# Antibody edits against a bacterial DUF3820 family protein

The target was a DUF3820 family protein from bacteria: MNPELIRDAINQVMPFGKYAGRRLFHLPEPYLVWFYQQGFPAGKLGEQLALMYEIKLNGLERVVAPLLDAD

The starting antibody Fv, numbered sequentially along its heavy (H:) and light (L:) chains, was: VH: EVQLVQSGAEVKKPGSSVKVSCKASGGSISDGDLSWVRQAPGQGLEWMGGIDSFEGTINYAQKFQGRVTITADESTSTAYMELSSLRSEDTAVYYCARGSDNYFDADLASWGQGTLVTVSS VL: NFMLTQPHSVSESPGKTVTISCTRSSGSIGYLGIYWYQQRPGSAPTTVIYRNTNRASGVPDRFSGSIDSSSNSASLTISGLKTEDEADYYCQSYDSSLLAAVFGGGTKLTVL

Backbone model:
Amino acid sequence: MNPELIRDAINQVMPFGKYAGRRLFHLPEPYLVWFYQQGFPAGKLGEQLALMYEIKLNGLERVVAPLLDAD
Amino acid sequence: EVQLVQSGAEVKKPGSSVKVSCKASGGSISDGDLSWVRQAPGQGLEWMGGIDSFEGTINYAQKFQGRVTITADESTSTAYMELSSLRSEDTAVYYCARGSDNYFDADLASWGQGTLVTVSS
Amino acid sequence: NFMLTQPHSVSESPGKTVTISCTRSSGSIGYLGIYWYQQRPGSAPTTVIYRNTNRASGVPDRFSGSIDSSSNSASLTISGLKTEDEADYYCQSYDSSLLAAVFGGGTKLTVL
């Protein structure tokens, strides 16, 4: 798994919806599950949401957390 | 499309409490965010608090923190708002509203009919 | 943590065009979406515009929403005004840190 792809995904700011303004790392797991069930958006954001979904599904949040940018 | 039906009008004395119910049909109360919004006579809409559908957190506007309690019963598809220590300035129409179930929106898509609460001596 | 400011009232004659503004005090106006509601006396609000510019189902195409980033404001524009358009209009946005809806103060539209 490419660390730069993970870094980019977890630090991406959600551009729309009720959690807009949060980094994808901080999105609620049920919200990512909802996207999985309905389909992720097309394009880079959708790929990043799918990656964040996989990170949470596999319990890898602690492993990737050091890649978060400072607030 | 979800429909929201609220409990009937109430007349209350200062210092008492009121509990307003909001029952969903044609959909679940928990399929989107739930909000309580009030409107004093001749005034604008004022968000009081709500339940986030995904995090399950209950959030209150600072103005009402400590006086408002919001709950929901999924088995009856009914939400409740209780406002305590009532004052005359709490006289208002109280609405429940449910957000869209598409979660791209941060809206109040479906509204109950409103419940008039009058606080008078 | 922001405010949405609307004019208290606007008025215009039938057949004319009116614009109702909604100015955000901090943060970008359209980022979290702007929603517009119509409220007639004695009734609950109903959605007119969602996500800045989209008309809700059943809303006539003479209603339109727009964003002006330079003034950090949203606008609801009603062309071909009819007397049935007389109502209160609210803009709404969302504070994702508080998980809270934020309403503008409301605008009373009078059609003279």
């Amino acid at each position: 798994m490419n660390p730069e792809l993970i870094r980019d995904a977890i630090n991406q700011v959600m551009p729309f919806g009720k959690y807009a303004g949060r980094r994808l790392f901080h999105l609620p797991e049920p919200y990512l599950v909802w996207f999985y069930q309905q389909g992720f958006p097309a394009g880079k954001l959708g790929e990043q949401l799918a990656l964040m979904y996989e990170i949470k599904l596999n319990g890898l949040e602690r492993v990737v957390a050091p890649l978060l940018d400072a607030d | 499309e979800v429909q929201l039906v609220q409990s009937g009008a109430e007349v209350k004395k200062p210092g008492s409490s009121v509990k307003v119910s909001c029952k969903a049909s044609g959909g679940s109360i928990s399929d989107g965010d739930l909000s309580w919004v009030r409107q004093a006579p001749g005034q604008g809409l004022e968000w009081m608090g709500g339940i986030d559908s995904f995090e399950g957190t209950i959030n209150y506007a600072q103005k009402f923190q400590g006086r408002v309690t919001i709950t929901a019963d999924e088995s009856t598809s009914t939400a409740y708002m209780e406002l305590s220590s009532l004052r005359s300035e709490d006289t208002a129409v109280y609405y429940c509203a449910r957000g869209s179930d598409n979660y791209f929106d941060a809206d109040l898509a479906s509204w109950g009919q409103g419940t008039l609460v009058t606080v008078s001596s | 943590n922001f405010m949405l400011t609307q004019p208290h009232s606007v008025s215009e004659s039938p057949g004319k065009t009116v614009t109702i503004s909604c100015t955000r005090s901090s943060g970008s106006i359209g980022y979290l979406g702007i929603y517009w509601y119509q409220q007639r006396p004695g009734s609950a609000p109903t959605t007119v515009i969602y996500r800045n510019t989209n008309r809700a189902s059943g809303v006539p195409d003479r209603f339109s929403g727009s964003i002006d980033s330079s003034s950090n404001s949203a606008s609801l524009t009603i062309s071909g005004l009819k007397t049935e358009d007389e109502a209160d209009y609210y803009c709404q946005s969302y504070d994702s840190s508080l998980l809270a809806a934020v309403f503008g103060g409301g605008t009373k539209l009078t059609v003279l």

Both the structures and the effect of each edit on binding were computed, not measured.

## CDR-H3 and CDR-L1

The first design put tyrosine in place of H:Phe104 and methionine in place of L:Tyr31, and it ranked level with the start. H:Tyr104 still lay against the target's Trp34 and also reached its Phe16. L:Met31 gave up packing on target Ala20 and only grazed Pro15 and Phe16. A gain may have offset a loss, but neither edit was tested alone, and neither was kept.

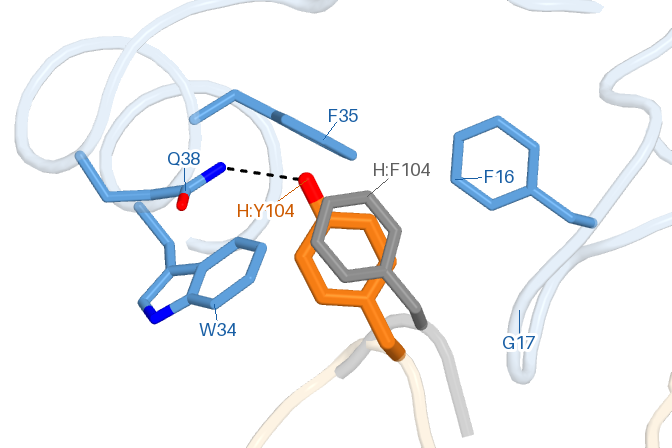
Tyrosine (orange) in place of H:Phe104 (gray), with target residues including Phe16 and Trp34 in blue. The close-ups each come from a single predicted structure, whose polar contacts are dashed; the text follows the consensus of the predictions, so the two can differ.

Asparagine in place of L:Leu32 left the prediction essentially unchanged. Leucine had rested on the target's Ala20, whereas asparagine only brushed Gly17 and Ala20. Nearby, L:Tyr31 gained a hydrogen bond to the backbone of target Gly21, perhaps in compensation. The start remained the best design so far.

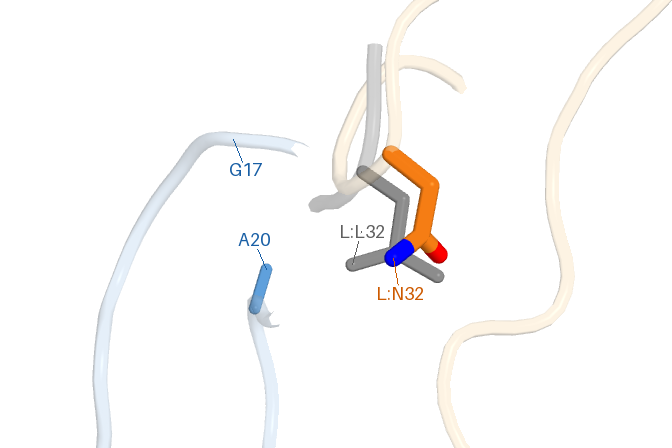
Asparagine in place of L:Leu32, with target Gly17 and Ala20.

## CDR-H2 and CDR-L3 near the target's Arg22 and Lys18

Arginine in place of H:Glu55 was predicted to be severely damaging. Glutamate had formed a salt bridge with the target's Arg22 and packed against Pro28, while the arginine could not be placed with confidence. Setting one positive charge beside another is a likely cause.

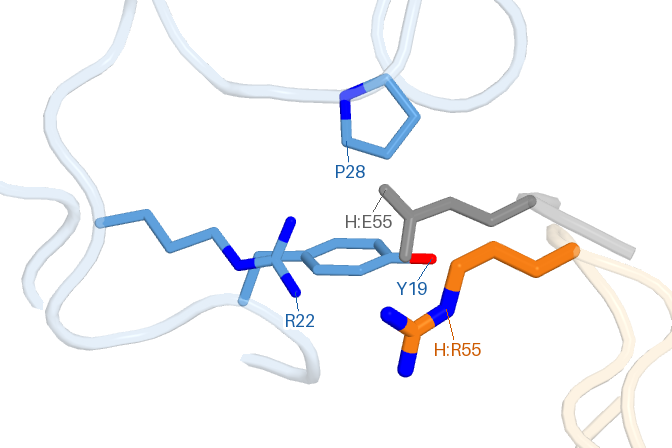
Arginine in place of H:Glu55, with target Tyr19, Arg22 and Pro28.

Histidine in place of H:Phe54 was predicted to be tolerated, with no advantage, and was not kept. Phenylalanine had touched the target's Lys18, Tyr19, Pro28, Pro30, Tyr31 and Trp34. Histidine lost the prolines but hydrogen-bonded to Lys18, as H:Ser53 now did too, and the H:Glu55 backbone bonded to Tyr19. Polar contacts seem to have made up for the lost packing.

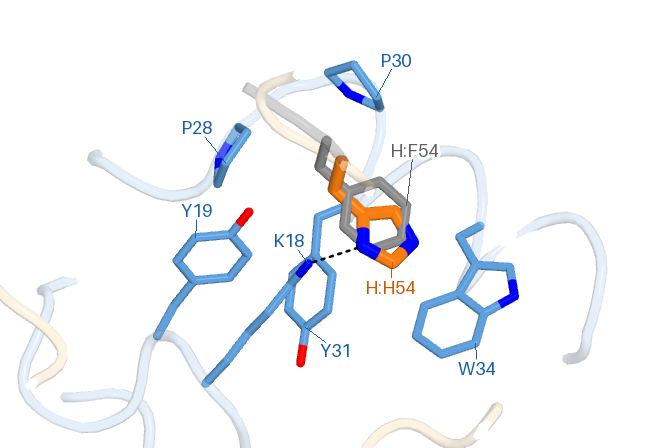
Histidine in place of H:Phe54, with target Lys18, Tyr19, Pro28, Pro30, Tyr31 and Trp34.

With tryptophan in place of L:Tyr94, the design ranked lower. Tyrosine had packed against the target's Lys18, whose long hydrocarbon stem suits an aromatic face. The tryptophan's position was uncertain, so it is only a guess that its larger ring did not fit.

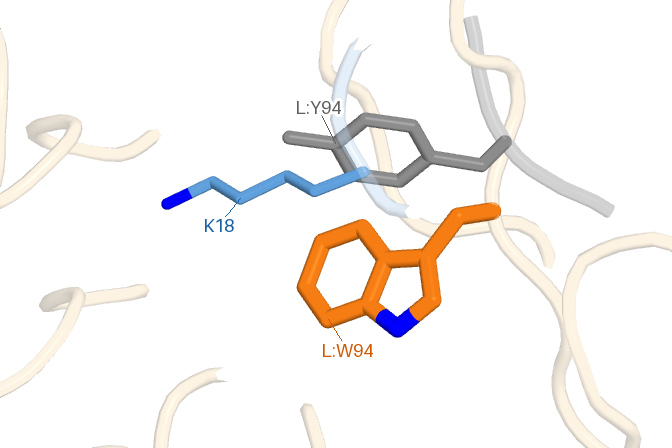
Tryptophan in place of L:Tyr94, with target Lys18.

## CDR-H3 at the target's aromatic helix

Proline in place of H:Tyr103 came out ahead in the prediction and gave the best design so far. Tyrosine had packed on Tyr31 and Trp34 in a target helix; proline kept both and added Phe35. Its compact nonpolar ring may sit more snugly among these aromatics, and its restricted backbone may steady the loop.

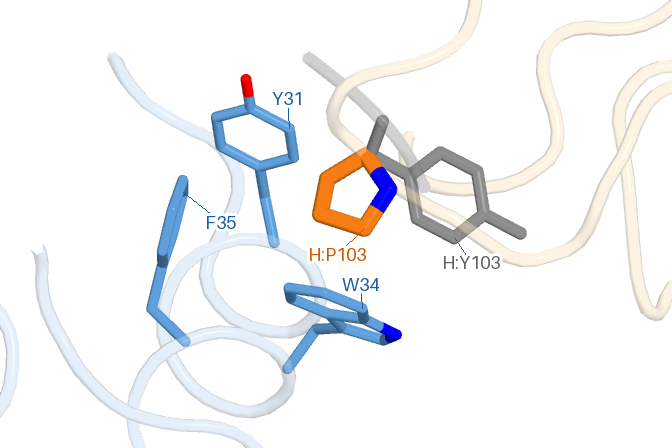
Proline in place of H:Tyr103, with target Tyr31, Trp34 and Phe35.

## CDR-L1 along the target's loop backbone

The next design added arginine in place of L:Tyr31 and asparagine in place of L:Leu32. The pair was computed to be favorable and was carried forward. Packing on the target's Pro15 and Ala20 gave way to hydrogen bonds with its backbone, from the L:Arg31 main chain to Gly17 and from L:Asn32 to Lys18 and Ala20. The L:Ser96 backbone also bonded to target Arg22, while L:Leu99 left Tyr19. Asparagine alone had been neutral in the starting design and arginine was never tried alone, so the credit belongs to the pair.

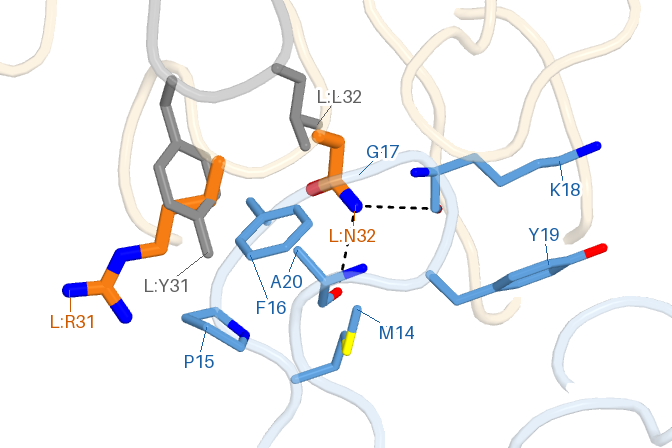
Arginine in place of L:Tyr31 and asparagine in place of L:Leu32, with the target stretch from Met14 to Ala20.

Tyrosine in place of L:Asn32 ranked lower than the best design so far. The ring leaned on the target's Ala20 but did not reproduce asparagine's hydrogen bonds. The backbone bonds from L:Arg31 and L:Ser96 disappeared too, although L:Leu99 returned to target Tyr19. A small amide apparently suited this stretch of main chain better than a bulky ring.

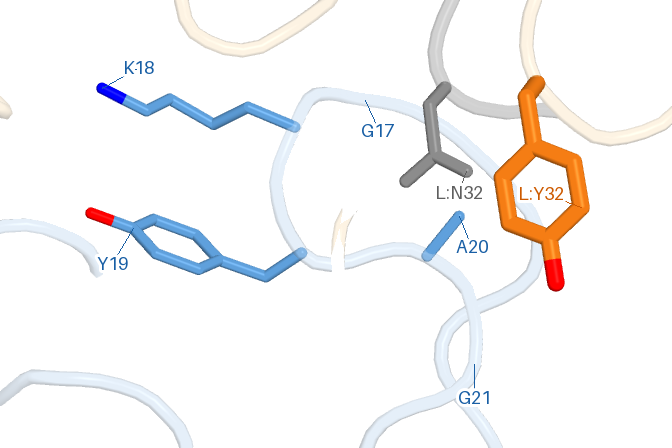
Tyrosine in place of L:Asn32, with the target loop from Gly17 to Gly21.

## Around the target's Tyr19 and Arg22

Tryptophan in place of H:Glu55 made no real difference to the ranking, so glutamate stayed. The salt bridge was gone, but the indole spread over the target's Tyr19, Arg22, His26, Leu27 and Pro28. Elsewhere, L:Leu99 regained target Tyr19, while H:Phe54 lost Trp34 and H:Pro103 lost Phe35. Broad packing could apparently substitute for the charge pair.

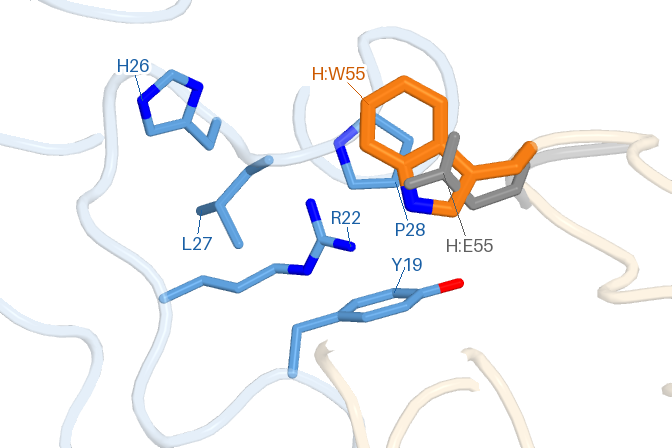
Tryptophan in place of H:Glu55, with target Tyr19, Arg22, His26, Leu27 and Pro28.

Isoleucine in place of L:Ser96 was predicted to stabilize the complex and joined the best design so far. Like serine, it touched the target's Tyr19 and bonded through its backbone to Arg22, but it also covered Gly21. Glycine leaves room for a larger nonpolar neighbor, and filling that room may have outweighed the loss of H:Ala106's contact with target Lys18 and L:Arg31's bond to Gly17.

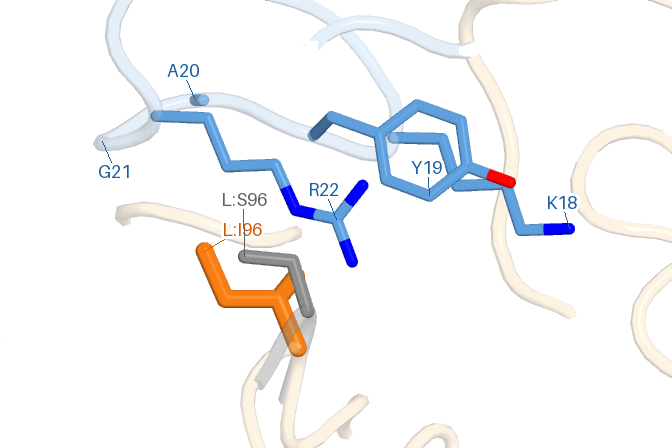
Isoleucine in place of L:Ser96, with target residues including Tyr19, Gly21 and Arg22.

## Across the target's helix and Lys18 loop

Glutamate in place of H:Pro103 came out far behind in the prediction. In the best design so far, proline's backbone hydrogen-bonded to the target's Tyr31 and to the main chain of Lys18. Glutamate still packed on Tyr31 and Trp34 but lost those bonds and the Phe35 contact. A flexible, charged residue probably matched this aromatic patch poorly.

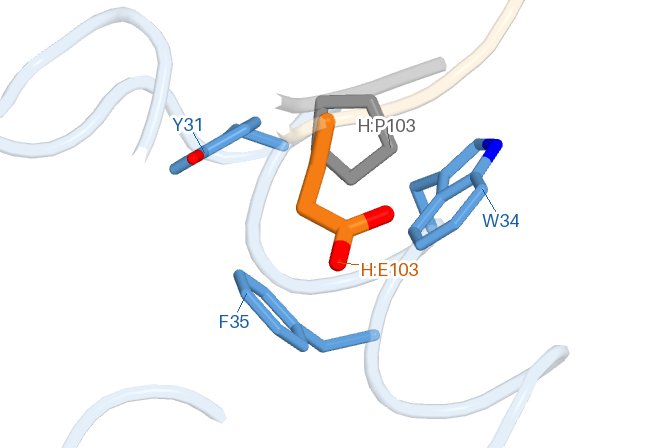
Glutamate in place of H:Pro103, with target Tyr31, Trp34 and Phe35.

Glutamate in place of H:Phe54 was computed to be highly unfavorable. It made a salt bridge with the target's Lys18 and a hydrogen bond to Tyr19, and H:Asn102 and L:Arg31 gained bonds too. However, phenylalanine's packing on target Tyr19 and Tyr31 vanished, and H:Pro103 lost its backbone bonds and its contact with Phe35. The new polar contacts probably could not repay the cost of burying a charge among rings.

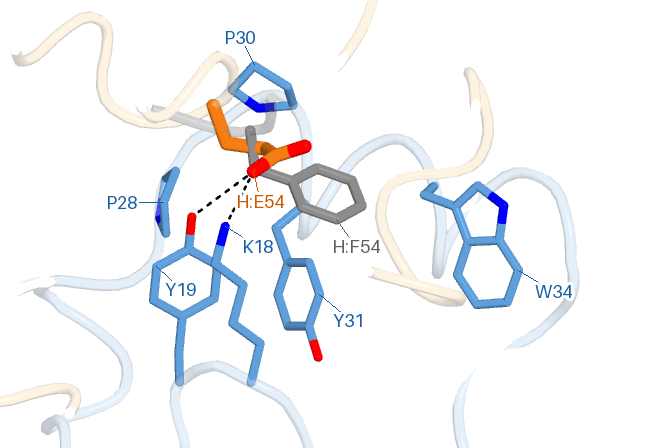
Glutamate in place of H:Phe54, with target residues including Lys18, Tyr19, Pro28 and Tyr31.

A design with methionine in place of L:Asn32 ranked much lower. Packing on the target's Lys18 and Ala20 replaced a hydrogen bond to the Ala20 backbone, and L:Ile96 slipped off Gly21. As with tyrosine, nonpolar contact seemed a poor exchange for the amide, at least with L:Arg31 alongside.

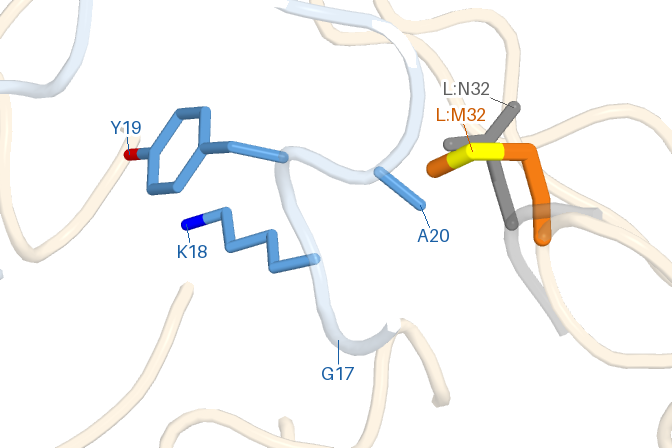
Methionine in place of L:Asn32, with target Gly17, Lys18, Tyr19 and Ala20.

Aspartate in place of H:Glu55, together with histidine in place of H:Pro103, was predicted to destabilize the complex greatly. Aspartate held no consistent contact with the target, so the Arg22 salt bridge was lost. Histidine retained target Tyr31 and Trp34 but not Phe35 or the backbone bond to Lys18. This design alone could not show which edit did the harm.

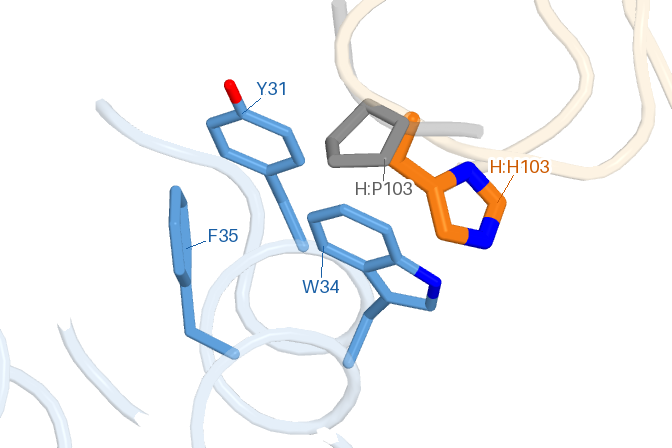
Histidine in place of H:Pro103, with target Tyr31, Trp34 and Phe35.

Lysine in place of L:Tyr94 fell far behind in the prediction. Where a neutral ring had lain against the target's Lys18, a second positive charge now sat close to it, making repulsion the likely explanation. H:Phe54 picked up contact with Lys18, but H:Glu55 lost target Tyr19 and H:Pro103 lost Phe35.

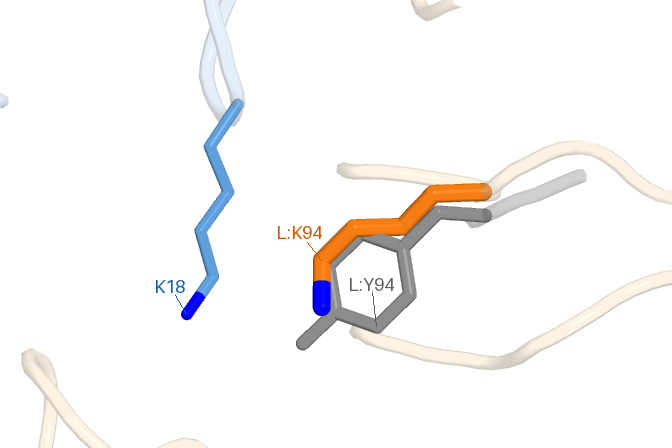
Lysine in place of L:Tyr94, with target Lys18.

## The heavy-chain side of the interface

On its own, aspartate in place of H:Glu55 was computed to be strongly unfavorable. It touched the target's Pro28 but reached neither Tyr19 nor Arg22. L:Ile96 also shifted from target Gly21 to Arg22, and H:Pro103 lost Phe35. Aspartate has glutamate's charge but is one methylene shorter, which suggests that an acid helps here only if it can reach its partner.

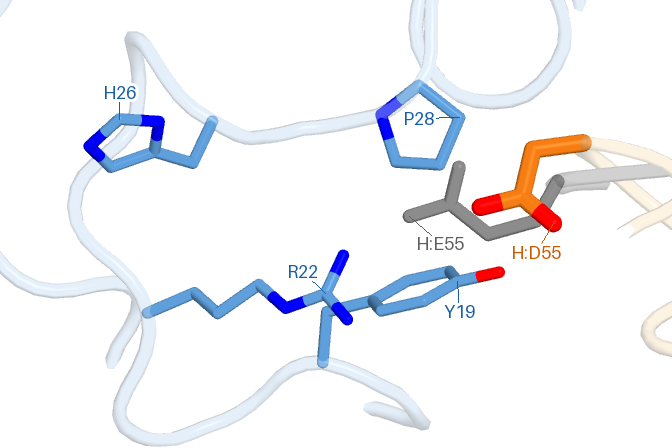
Aspartate in place of H:Glu55, with target Tyr19, Arg22, His26 and Pro28.

Histidine in place of H:Pro103, tried alone, ranked far lower than the best design so far. It packed on and hydrogen-bonded to the target's Trp34 but gave up proline's contacts with Lys18, Tyr31 and Phe35. Proline's shape probably mattered more than an added side-chain bond. Either half of the earlier pair was thus enough for a large predicted loss.

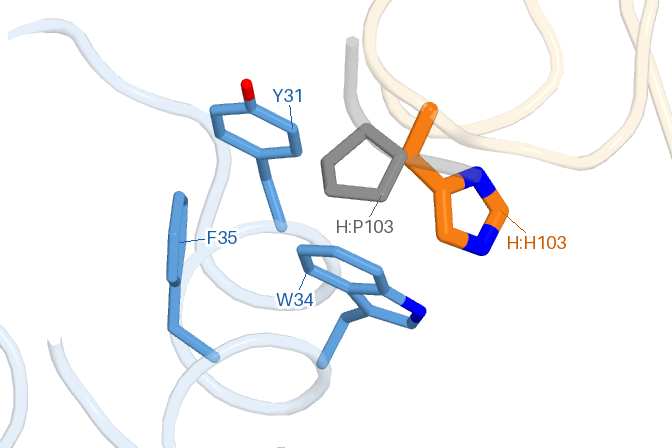
Histidine in place of H:Pro103, shown with Tyr31, Trp34 and Phe35 of the target.

Leucine in place of H:Phe54 was predicted to be advantageous and was kept. It held the target's Tyr19, Pro28 and Tyr31 and let go of Pro30. In CDR-H3, H:Phe104 gained packing on target Gly17 and a main-chain bond with Lys18, and H:Ala106 met Lys18 again, while H:Pro103 lost its backbone bonds and Phe35. The smaller hydrophobe may have let that loop resettle, though these mixed changes do not clearly explain the gain.

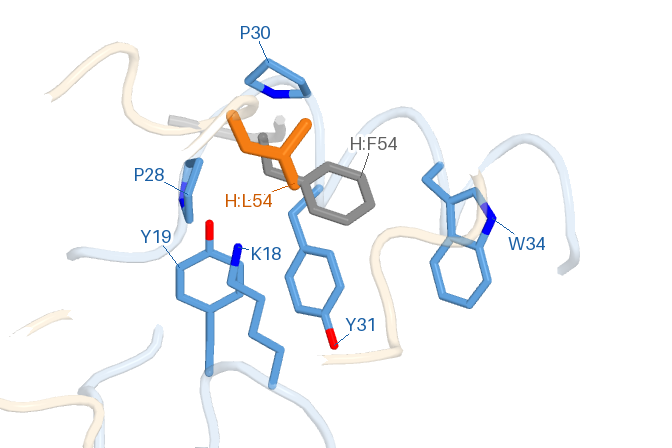
Leucine in place of H:Phe54, with target residues including Tyr19, Pro28, Pro30 and Tyr31.

## The whole interface

The best design overall carried H:Leu54, H:Pro103, L:Arg31, L:Asn32 and L:Ile96. It ranked far higher than the start, and its interface was predicted with confidence.

Its sequence was: VH: EVQLVQSGAEVKKPGSSVKVSCKASGGSISDGDLSWVRQAPGQGLEWMGGIDSLEGTINYAQKFQGRVTITADESTSTAYMELSSLRSEDTAVYYCARGSDNPFDADLASWGQGTLVTVSS VL: NFMLTQPHSVSESPGKTVTISCTRSSGSIGRNGIYWYQQRPGSAPTTVIYRNTNRASGVPDRFSGSIDSSSNSASLTISGLKTEDEADYYCQSYDISLLAAVFGGGTKLTVL

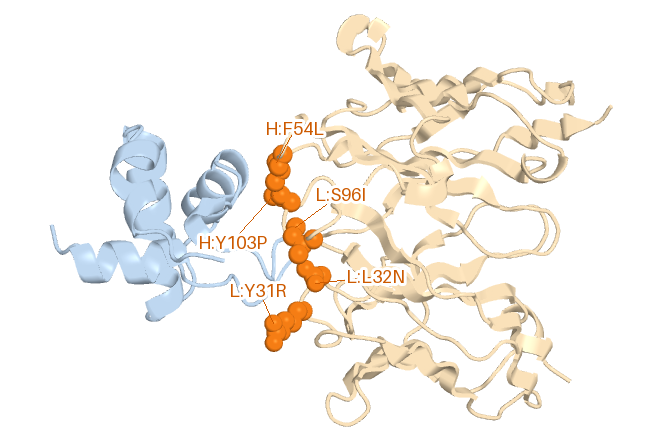
The final complex, with the target in pale blue, the binder in pale orange and side chains that differ from the start as orange spheres.

The predictions favored a binder that surrounded the target's Lys18, with salt bridges from H:Asp33 and H:Asp52 and packing from L:Tyr94 and H:Ala106, although the aspartates and the alanine were never varied. Near target Arg22, they favored a side chain with reach: H:Glu55 for a salt bridge or, about equally, tryptophan for broad packing.

Against the target's aromatic and proline rings, the preference was for compact nonpolar residues, H:Leu54 and H:Pro103, with an aromatic such as H:Phe104 alongside. Along the target loop, it was for L:Arg31 paired with L:Asn32 to hydrogen-bond to the backbone, and for hydrophobic L:Ile96 beside target Tyr19 and Arg22.

The predictions argued against a positive charge in place of H:Glu55 or L:Tyr94, a shorter acid for H:Glu55, and tryptophan for L:Tyr94. They also disfavored an acid at the H:Leu54 position, glutamate or histidine for H:Pro103, and larger side chains that traded the hydrogen bonds of L:Asn32 for packing.